How can a small protein cover oily side chains when charged and polar groups lie right beside them? That is the problem at this site on large ribosomal subunit protein eL27, where methionines, leucines and aromatic rings mingle with lysines, arginines and asparagines. All structures here are predicted, and each effect comes from comparing computed interfaces, with nothing measured.

Target sequence: MGKFMKPGKVVMVLAGRYAGRKAVIVKNIDDGTTDRPYSHALVAGIDRYPRKVTTTMGKKKIAKRSKIKAFVKVFNYNHLMPTRYSVDIPLDKTVVNKDVFRDPALKRKARREAKVKFEERYKTGKNKWFFQKLRSDCNQINK

Starting 72-residue minibinder: GVHFSQEFFMALYYLMYNPETLPEFERKHGDIMERYFPEELAELRKAYKERDEKMFQEAMYQVVDKIFPPPQ

Predicted structure:
């Protein structure tokens, strides 16, 4: 059951507000919990993808285009499609965890942690597939 | 472009975790698989017959790659 859902695995969101977006598993909960008695996972994902940059661009333009809007959310496994890809982006688990959903301030800090770490990784050029928006002809998840 | 229903995604996802259900999956969705994923379906059938979990997983990832293709 959980062999596909490990921390660092890249998944596609299949339903909800973020359908079609890529996310990384932060914490997998294969056996469920009392309030969610089904397999579920905390993910951190990309809501707004960074724009392409070139070596001919000025430093200011590169910084503007490298901005990422992140999200954090808990999903039922049935709303996640595992991909073959994994990433090793080091998210601080004391900041990004399930407890943040109790408090809007904690949730904002978790999104910011994800945003910061995603932007740092994007600037290194690693994990390009994770940071690339799906092509416009690939919107196969509509409802 | 090509759009797949939520029901198809849920079934595909279930199949990924439960390869033994391939005959049931084919009864409901075999026409979609033949139309859009014929090569992958052939590999799934072979992997199912041979009980090759690695081959089955790879074929499923190939389907996922076609639905969510990498850029370029």
């Amino acid at each position: 059951m959980g062999k596909f859902m490990k921390p660092g695995k890249v998944v596609m969101v299949l339903a909800g507000r973020y359908a079609g977006r890529k996310a990384v598993i932060v914490k997998n909960i294969d056996d469920g919990t009392t309030d969610r008695p089904y397999s579920h996972a905390l993910v951190a994902g990309i809501d707004r993808y960074p724009r392409k940059v070139t070596t001919t661009m000025g430093k200011k333009k590169i910084a503007k285009r490298s901005k990422i809007k992140a999200f954090v959310k808990v999903f039922n496994y049935n709303h996640l499609m595992p991909t073959r890809y994994s990433v090793d982006i080091p998210l601080d688990k004391t900041v990004v965890n399930k407890d943040v959903f109790r408090d809007p301030a904690l949730k904002r800090k978790a999104r910011r942690e994800a945003k910061v770490k995603f932007e740092e990784r994007y600037k290194t050029g690693k994990n390009k597939w994770f940071f690339q928006k799906l092509r416009s002809d690939c919107n196969q998840i509509n409802k | 472009g090509v759009h797949f229903s939520q029901e198809f995604f849920m079934a595909l996802y279930y199949l990924m975790y439960n390869p033994e259900t391939l005959p049931e999956f084919e009864r409901k969705h075999g026409d979609i698989m033949e139309r859009y994923f014929p090569e992958e379906l052939a590999e799934l059938r072979k992997a199912y017959k041979e009980r090759d979990e690695k081959m089955f997983q790879e074929a499923m990832y190939q389907v996922v790659d076609k639905i969510f293709p990498p850029p370029q």

Each variant is compared with the parent sequence, meaning the best design so far.

## Variant 1: F68M

Q: Binder loop residue F68 rests against target M12, L134 and I141. Suppose someone swaps in F68M. Is that an upgrade for binding?

A: No, the prediction is more of a wash. Methionine keeps target M12 and L134 and trades I141 for T83, so a flexible nonpolar chain seems able to replace the ring. The parent sequence stays.

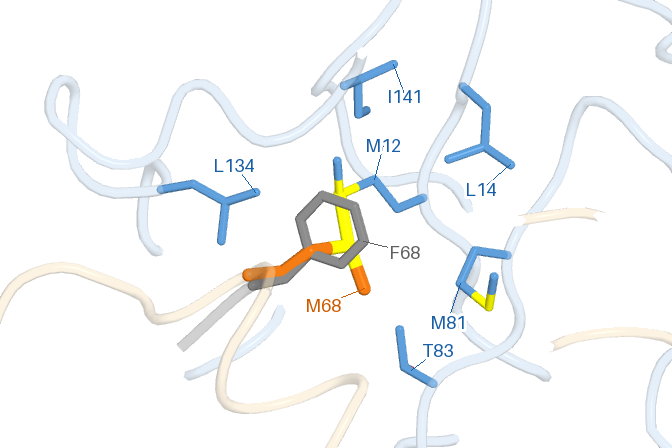
F68M, with the old side chain gray, the new one orange, and target residues including M12, T83, L134 and I141 blue. Each close-up shows one of several predicted models, with close polar atoms joined by dashes; the discussion ignores those that don't recur across predictions.

## Variant 2: D65Q

Q: D65, on binder helix 4, forms a salt bridge with target R84. What happens to binding if we go with D65Q?

A: Predicted binding gets far weaker, and D65 stays. No reliable bound structure emerges, but the likely cost is the charge, since neutral glutamine cannot form a salt bridge.

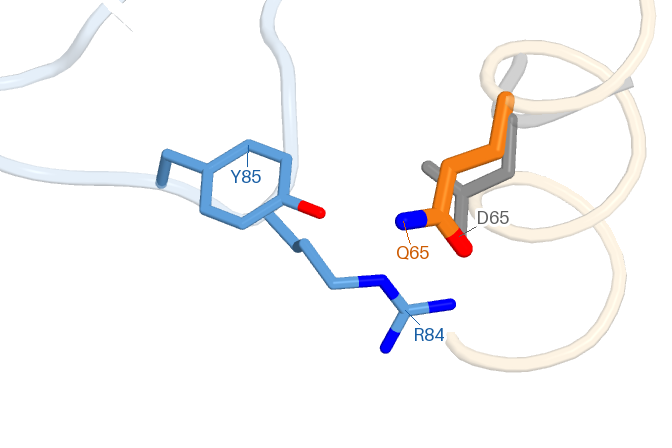
D65Q laid onto the parent sequence's pose, beside target R84 and Y85.

## Variant 3: L12M+Q62V

Q: L12, on binder helix 1, lies against target M81, while Q62 on helix 4 grazes target R84. If the binder carries L12M+Q62V, does binding get stronger?

A: No, it is expected to stay about the same. Both contacts persist, and methionine plausibly covers target M81 much as leucine does. Neither change is kept.

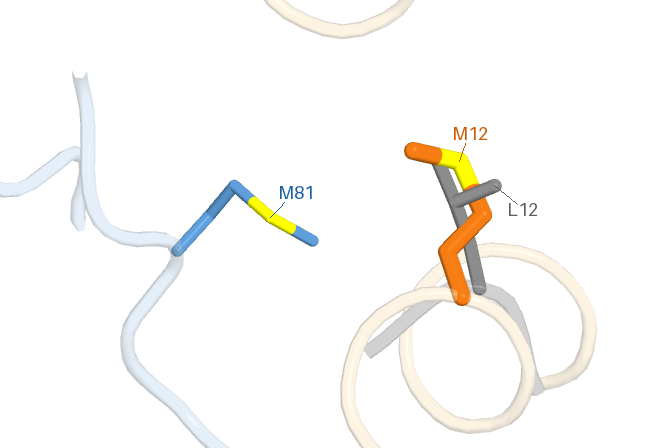
L12M beside target M81.

## Variant 4: E58A

Q: Binder E58, on helix 4, also pairs its charge with target R84. What does E58A do to the interaction?

A: It loosens the modelled interaction, so E58 stays. The variant's placement is uncertain, but alanine has no carboxylate to offer the arginine, which probably explains the loss.

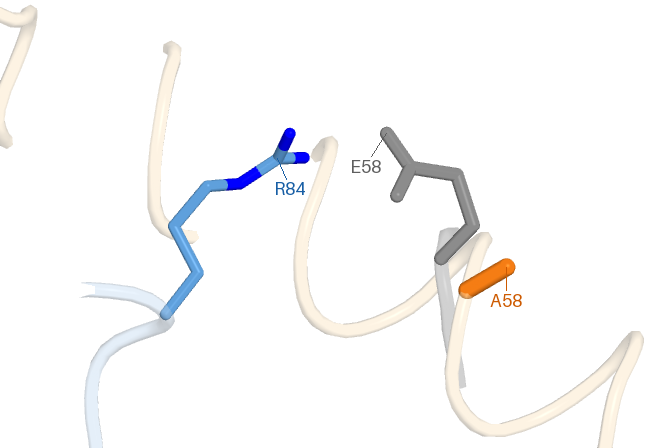
E58A near target R84.

## Variant 5: Q72E

Q: Q72, at the binder's C-terminus, only brushes target R135. Would swapping in Q72E be an upgrade?

A: No, the computed result is a wash, and the change is dropped. The touch on R135 remains faint, although binder H3 gains contact with target Q140, and binder P71 with target W129. Opposite charges may need a closer meeting to help.

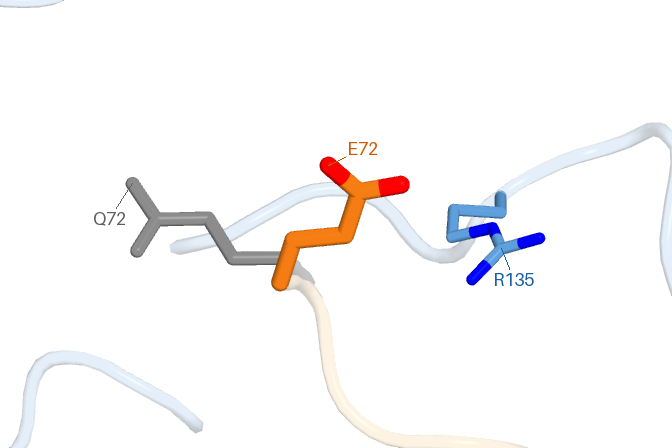
Q72E near target R135.

## Variant 6: V2E

Q: V2, in the binder's opening loop, skims target Q140. What happens to binding with V2E?

A: Nothing really; the prediction is roughly unchanged. Glutamate lightly touches target N139 and Q140, and binder F4 gains a backbone hydrogen bond with target N142. This side chain seems peripheral, and V2 stays.

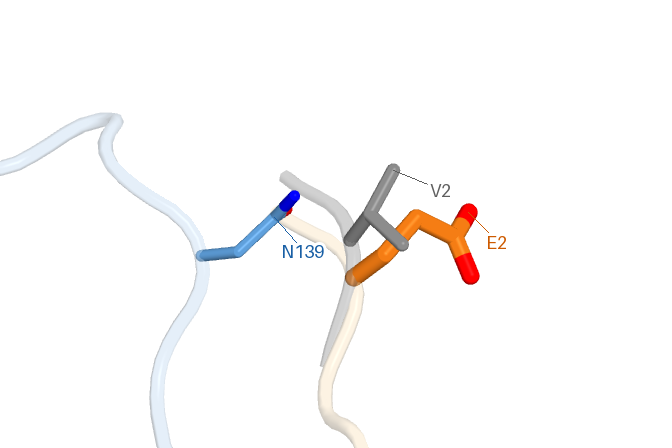
V2E beside target N139.

## Variant 7: E58I

Q: If the binder carries E58I, replacing a helix 4 salt bridge partner of target R84 with a branched hydrocarbon, does binding get stronger?

A: No, it is predicted to weaken instead, and the change is set aside. There is no dependable structure to inspect, but extra nonpolar bulk apparently cannot replace the charge.

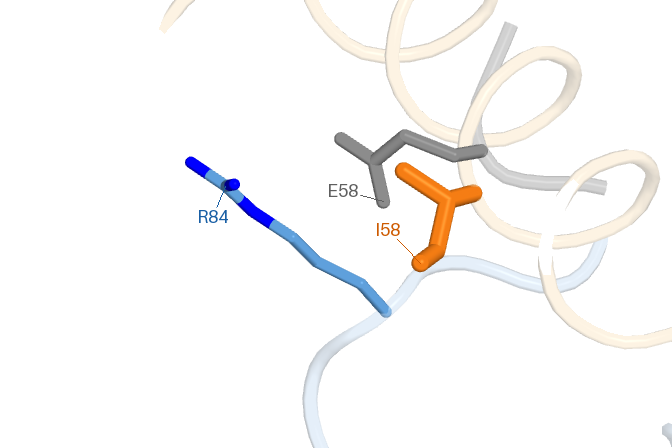
E58I near target R84.

## Variant 8: Q6N

Q: Q6, on binder helix 1, makes glancing contact with target L14, A15, H79 and K143. What does Q6N do to the interaction?

A: Nothing notable; the modelled interaction holds. The shorter amide brushes target L14, N142 and K143, while binder P71 picks up target W129. Such light contacts probably contribute little either way. Q6 stays.

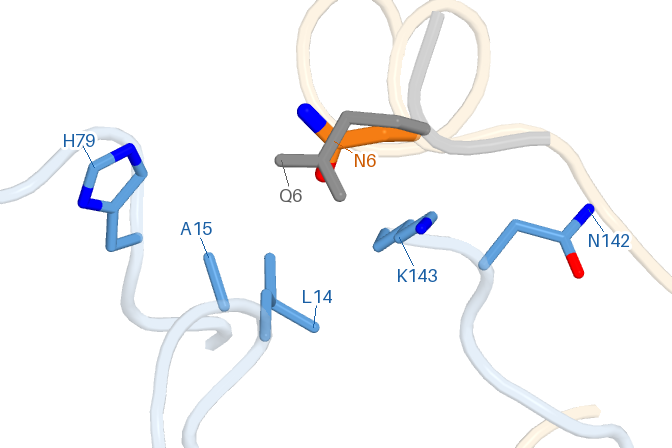
Q6N among target L14, A15, H79, N142 and K143.

## Variant 9: V64A+F68M

Q: Binder V64, on helix 4, sits against target M81, and loop residue F68 against target M12, L134 and I141. Suppose someone swaps in V64A+F68M. Is that an upgrade?

A: No, a predicted downgrade, with no trustworthy bound arrangement. Because F68M alone is about neutral, suspicion falls on V64A, by itself or in combination: alanine may be too small to cover target M81. Neither change is kept.

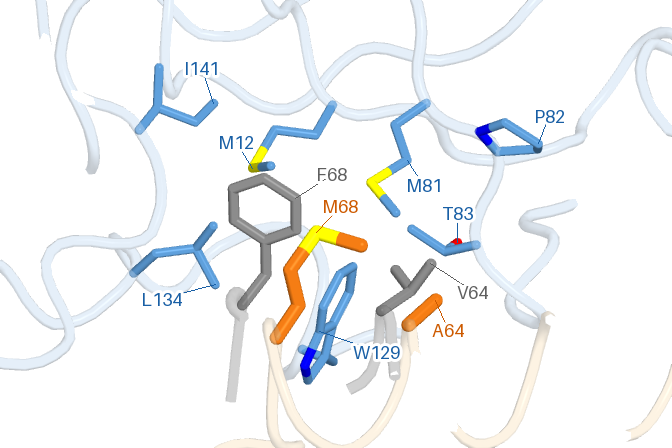
V64A+F68M with target residues including M12, M81, L134 and I141.

## Variant 10: E58V

Q: In the parent sequence, E58 on helix 4 bridges to target R84. What happens if we go with E58V?

A: Computed binding gets weaker, so E58 remains. The geometry is unresolved, but valine, isoleucine and alanine all remove the negative charge, which suggests a shared cause.

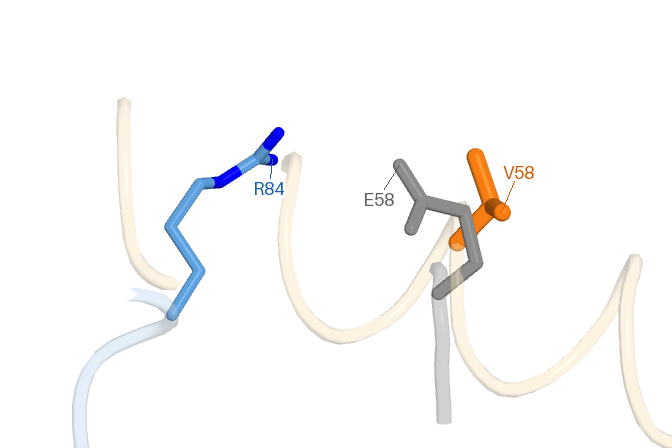
E58V near target R84.

## Variant 11: Q62L

Q: Binder Q62, on helix 4, just reaches target R84. If the binder carries Q62L, does binding get stronger?

A: No, predicted binding stays about the same, and Q62 is retained. Leucine grazes R84 as glutamine and valine do, so this position probably sits too far out to matter much.

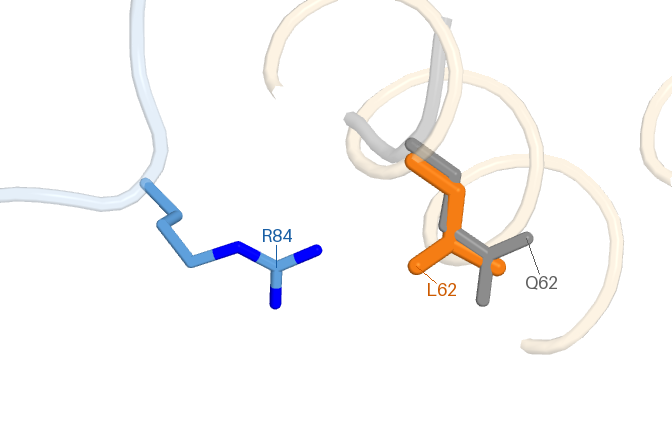
Q62L near target R84.

## Variant 12: Y61E

Q: Y61, on binder helix 4, presses against target F4, T83 and R84 and hydrogen-bonds to target K9. What does Y61E do to the interaction?

A: It greatly loosens the predicted interaction, and Y61 stays. The binder cannot be placed with confidence. Although an acid might seem suited to the nearby lysine and arginine, it presumably cannot replace the ring's broad packing surface.

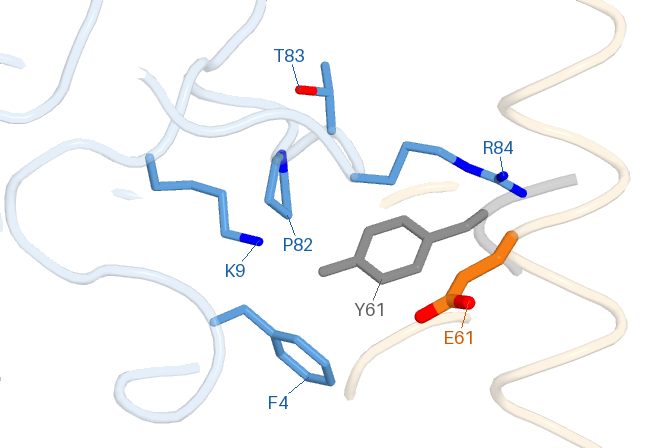
Y61E among target F4, K9, P82, T83 and R84.

## Variant 13: F9L+Q57E

Q: Binder F9, on helix 1, contacts target L14 and I141, while Q57 on helix 4 lies against target F4. Would swapping in F9L+Q57E be an upgrade?

A: Yes, a predicted upgrade, and this becomes the parent sequence. Both positions keep their partners, while binder H3 gains target Q140 and binder F68 gains target M81. Leucine may fit more easily, and glutamate may suit the basic surroundings, but neither change is tested alone, so neither can take the credit.

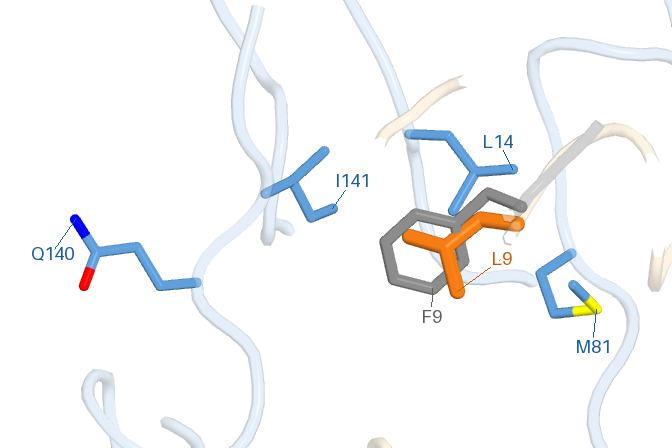
F9L among target L14, M81, Q140 and I141.

## Variant 14: M10L

Q: Binder M10, on helix 1, now lies along target N78 and H79. What happens to binding with M10L?

A: Modelled binding gets weaker, so M10 stays. Leucine keeps N78 but loses H79, and binder L9 loses target L14. Methionine's longer, unbranched chain probably reaches where leucine cannot.

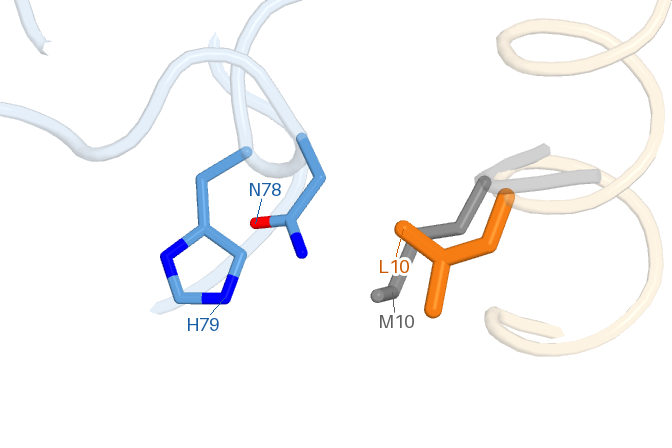
M10L beside target N78 and H79.

## Variant 15: Y17M

Q: Y17, on binder helix 1, touches target M1, G2 and F4. If the binder carries Y17M, does binding get stronger?

A: Yes, it is predicted to get stronger, and Y17M joins the parent sequence. Methionine keeps only target F4, while binder Y13 gains target M81. A slimmer, flexible side chain may let the helix settle better.

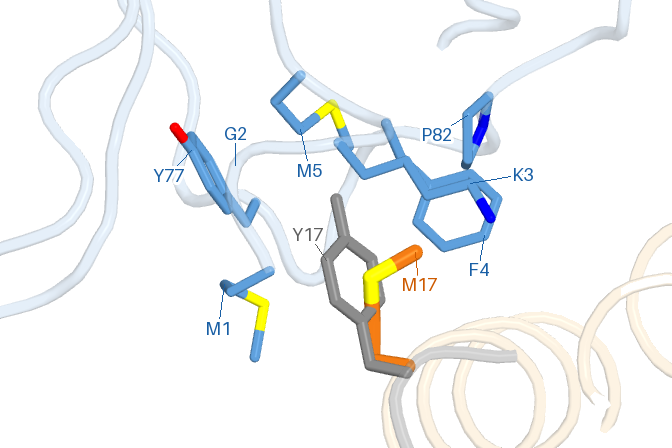
Y17M with target residues including M1, G2, F4 and M5.

## Variant 16: Y13V

Q: Binder Y13, on helix 1, spreads across target M5, Y77, N78, M81 and P82. What does Y13V do to the interaction?

A: It tightens the computed interaction and is carried forward. Valine retains only target M81, but binder M17 now reaches target M5 and Y77, and binder E53 regains the starting design's salt bridge with target K3. Removing the ring probably makes room for the neighboring methionine.

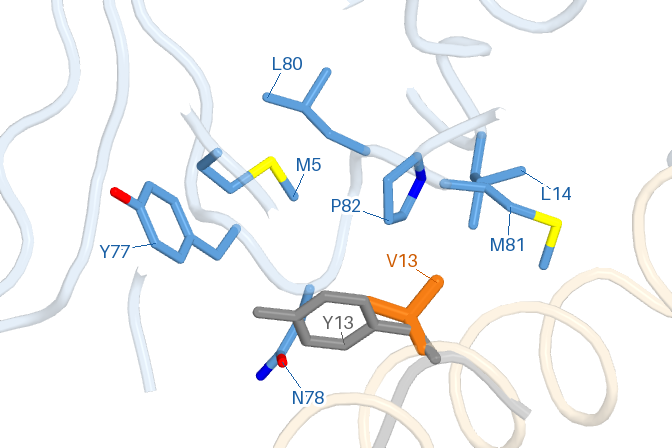
Y13V with target residues including M5, Y77, N78, M81 and P82.

## What this target wants

The best design carries F9L+Y13V+Y17M+Q57E. Its interface is confidently modelled, and its predicted binding is far better than that of the start.

Final sequence: GVHFSQEFLMALVYLMMNPETLPEFERKHGDIMERYFPEELAELRKAYKERDEKMFEEAMYQVVDKIFPPPQ

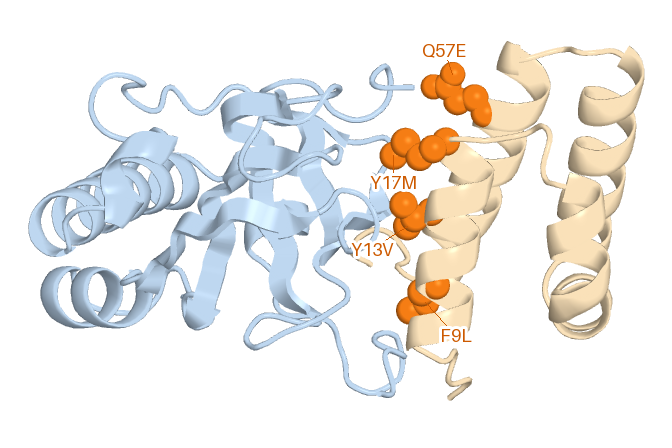
The final complex, with the target pale blue, the binder pale orange, and side chains that differ from the start as orange spheres.

On binder helix 4, the predictions favor acids at 58 and 65 to pair with target R84, tyrosine at 61 to pack and hydrogen-bond, and probably valine's bulk at 64 against target M81. Loop position 68 accepts phenylalanine or methionine.

On binder helix 1, they favor compact or flexible nonpolar side chains: methionine at 10 along target N78 and H79, valine at 13 against target M81, and methionine at 17 against target F4, M5 and Y77. Binder position 12 accepts leucine or methionine, while leucine at 9 and glutamate at 57 are supported only as a pair.

The changes tried at binder positions 2, 6, 62 and 72 make little computed difference. What the predictions discourage is neutralizing the partners of target R84, trading the binder's Y61 ring for an acid, swapping its M10 for leucine, or trimming V64 alongside F68M.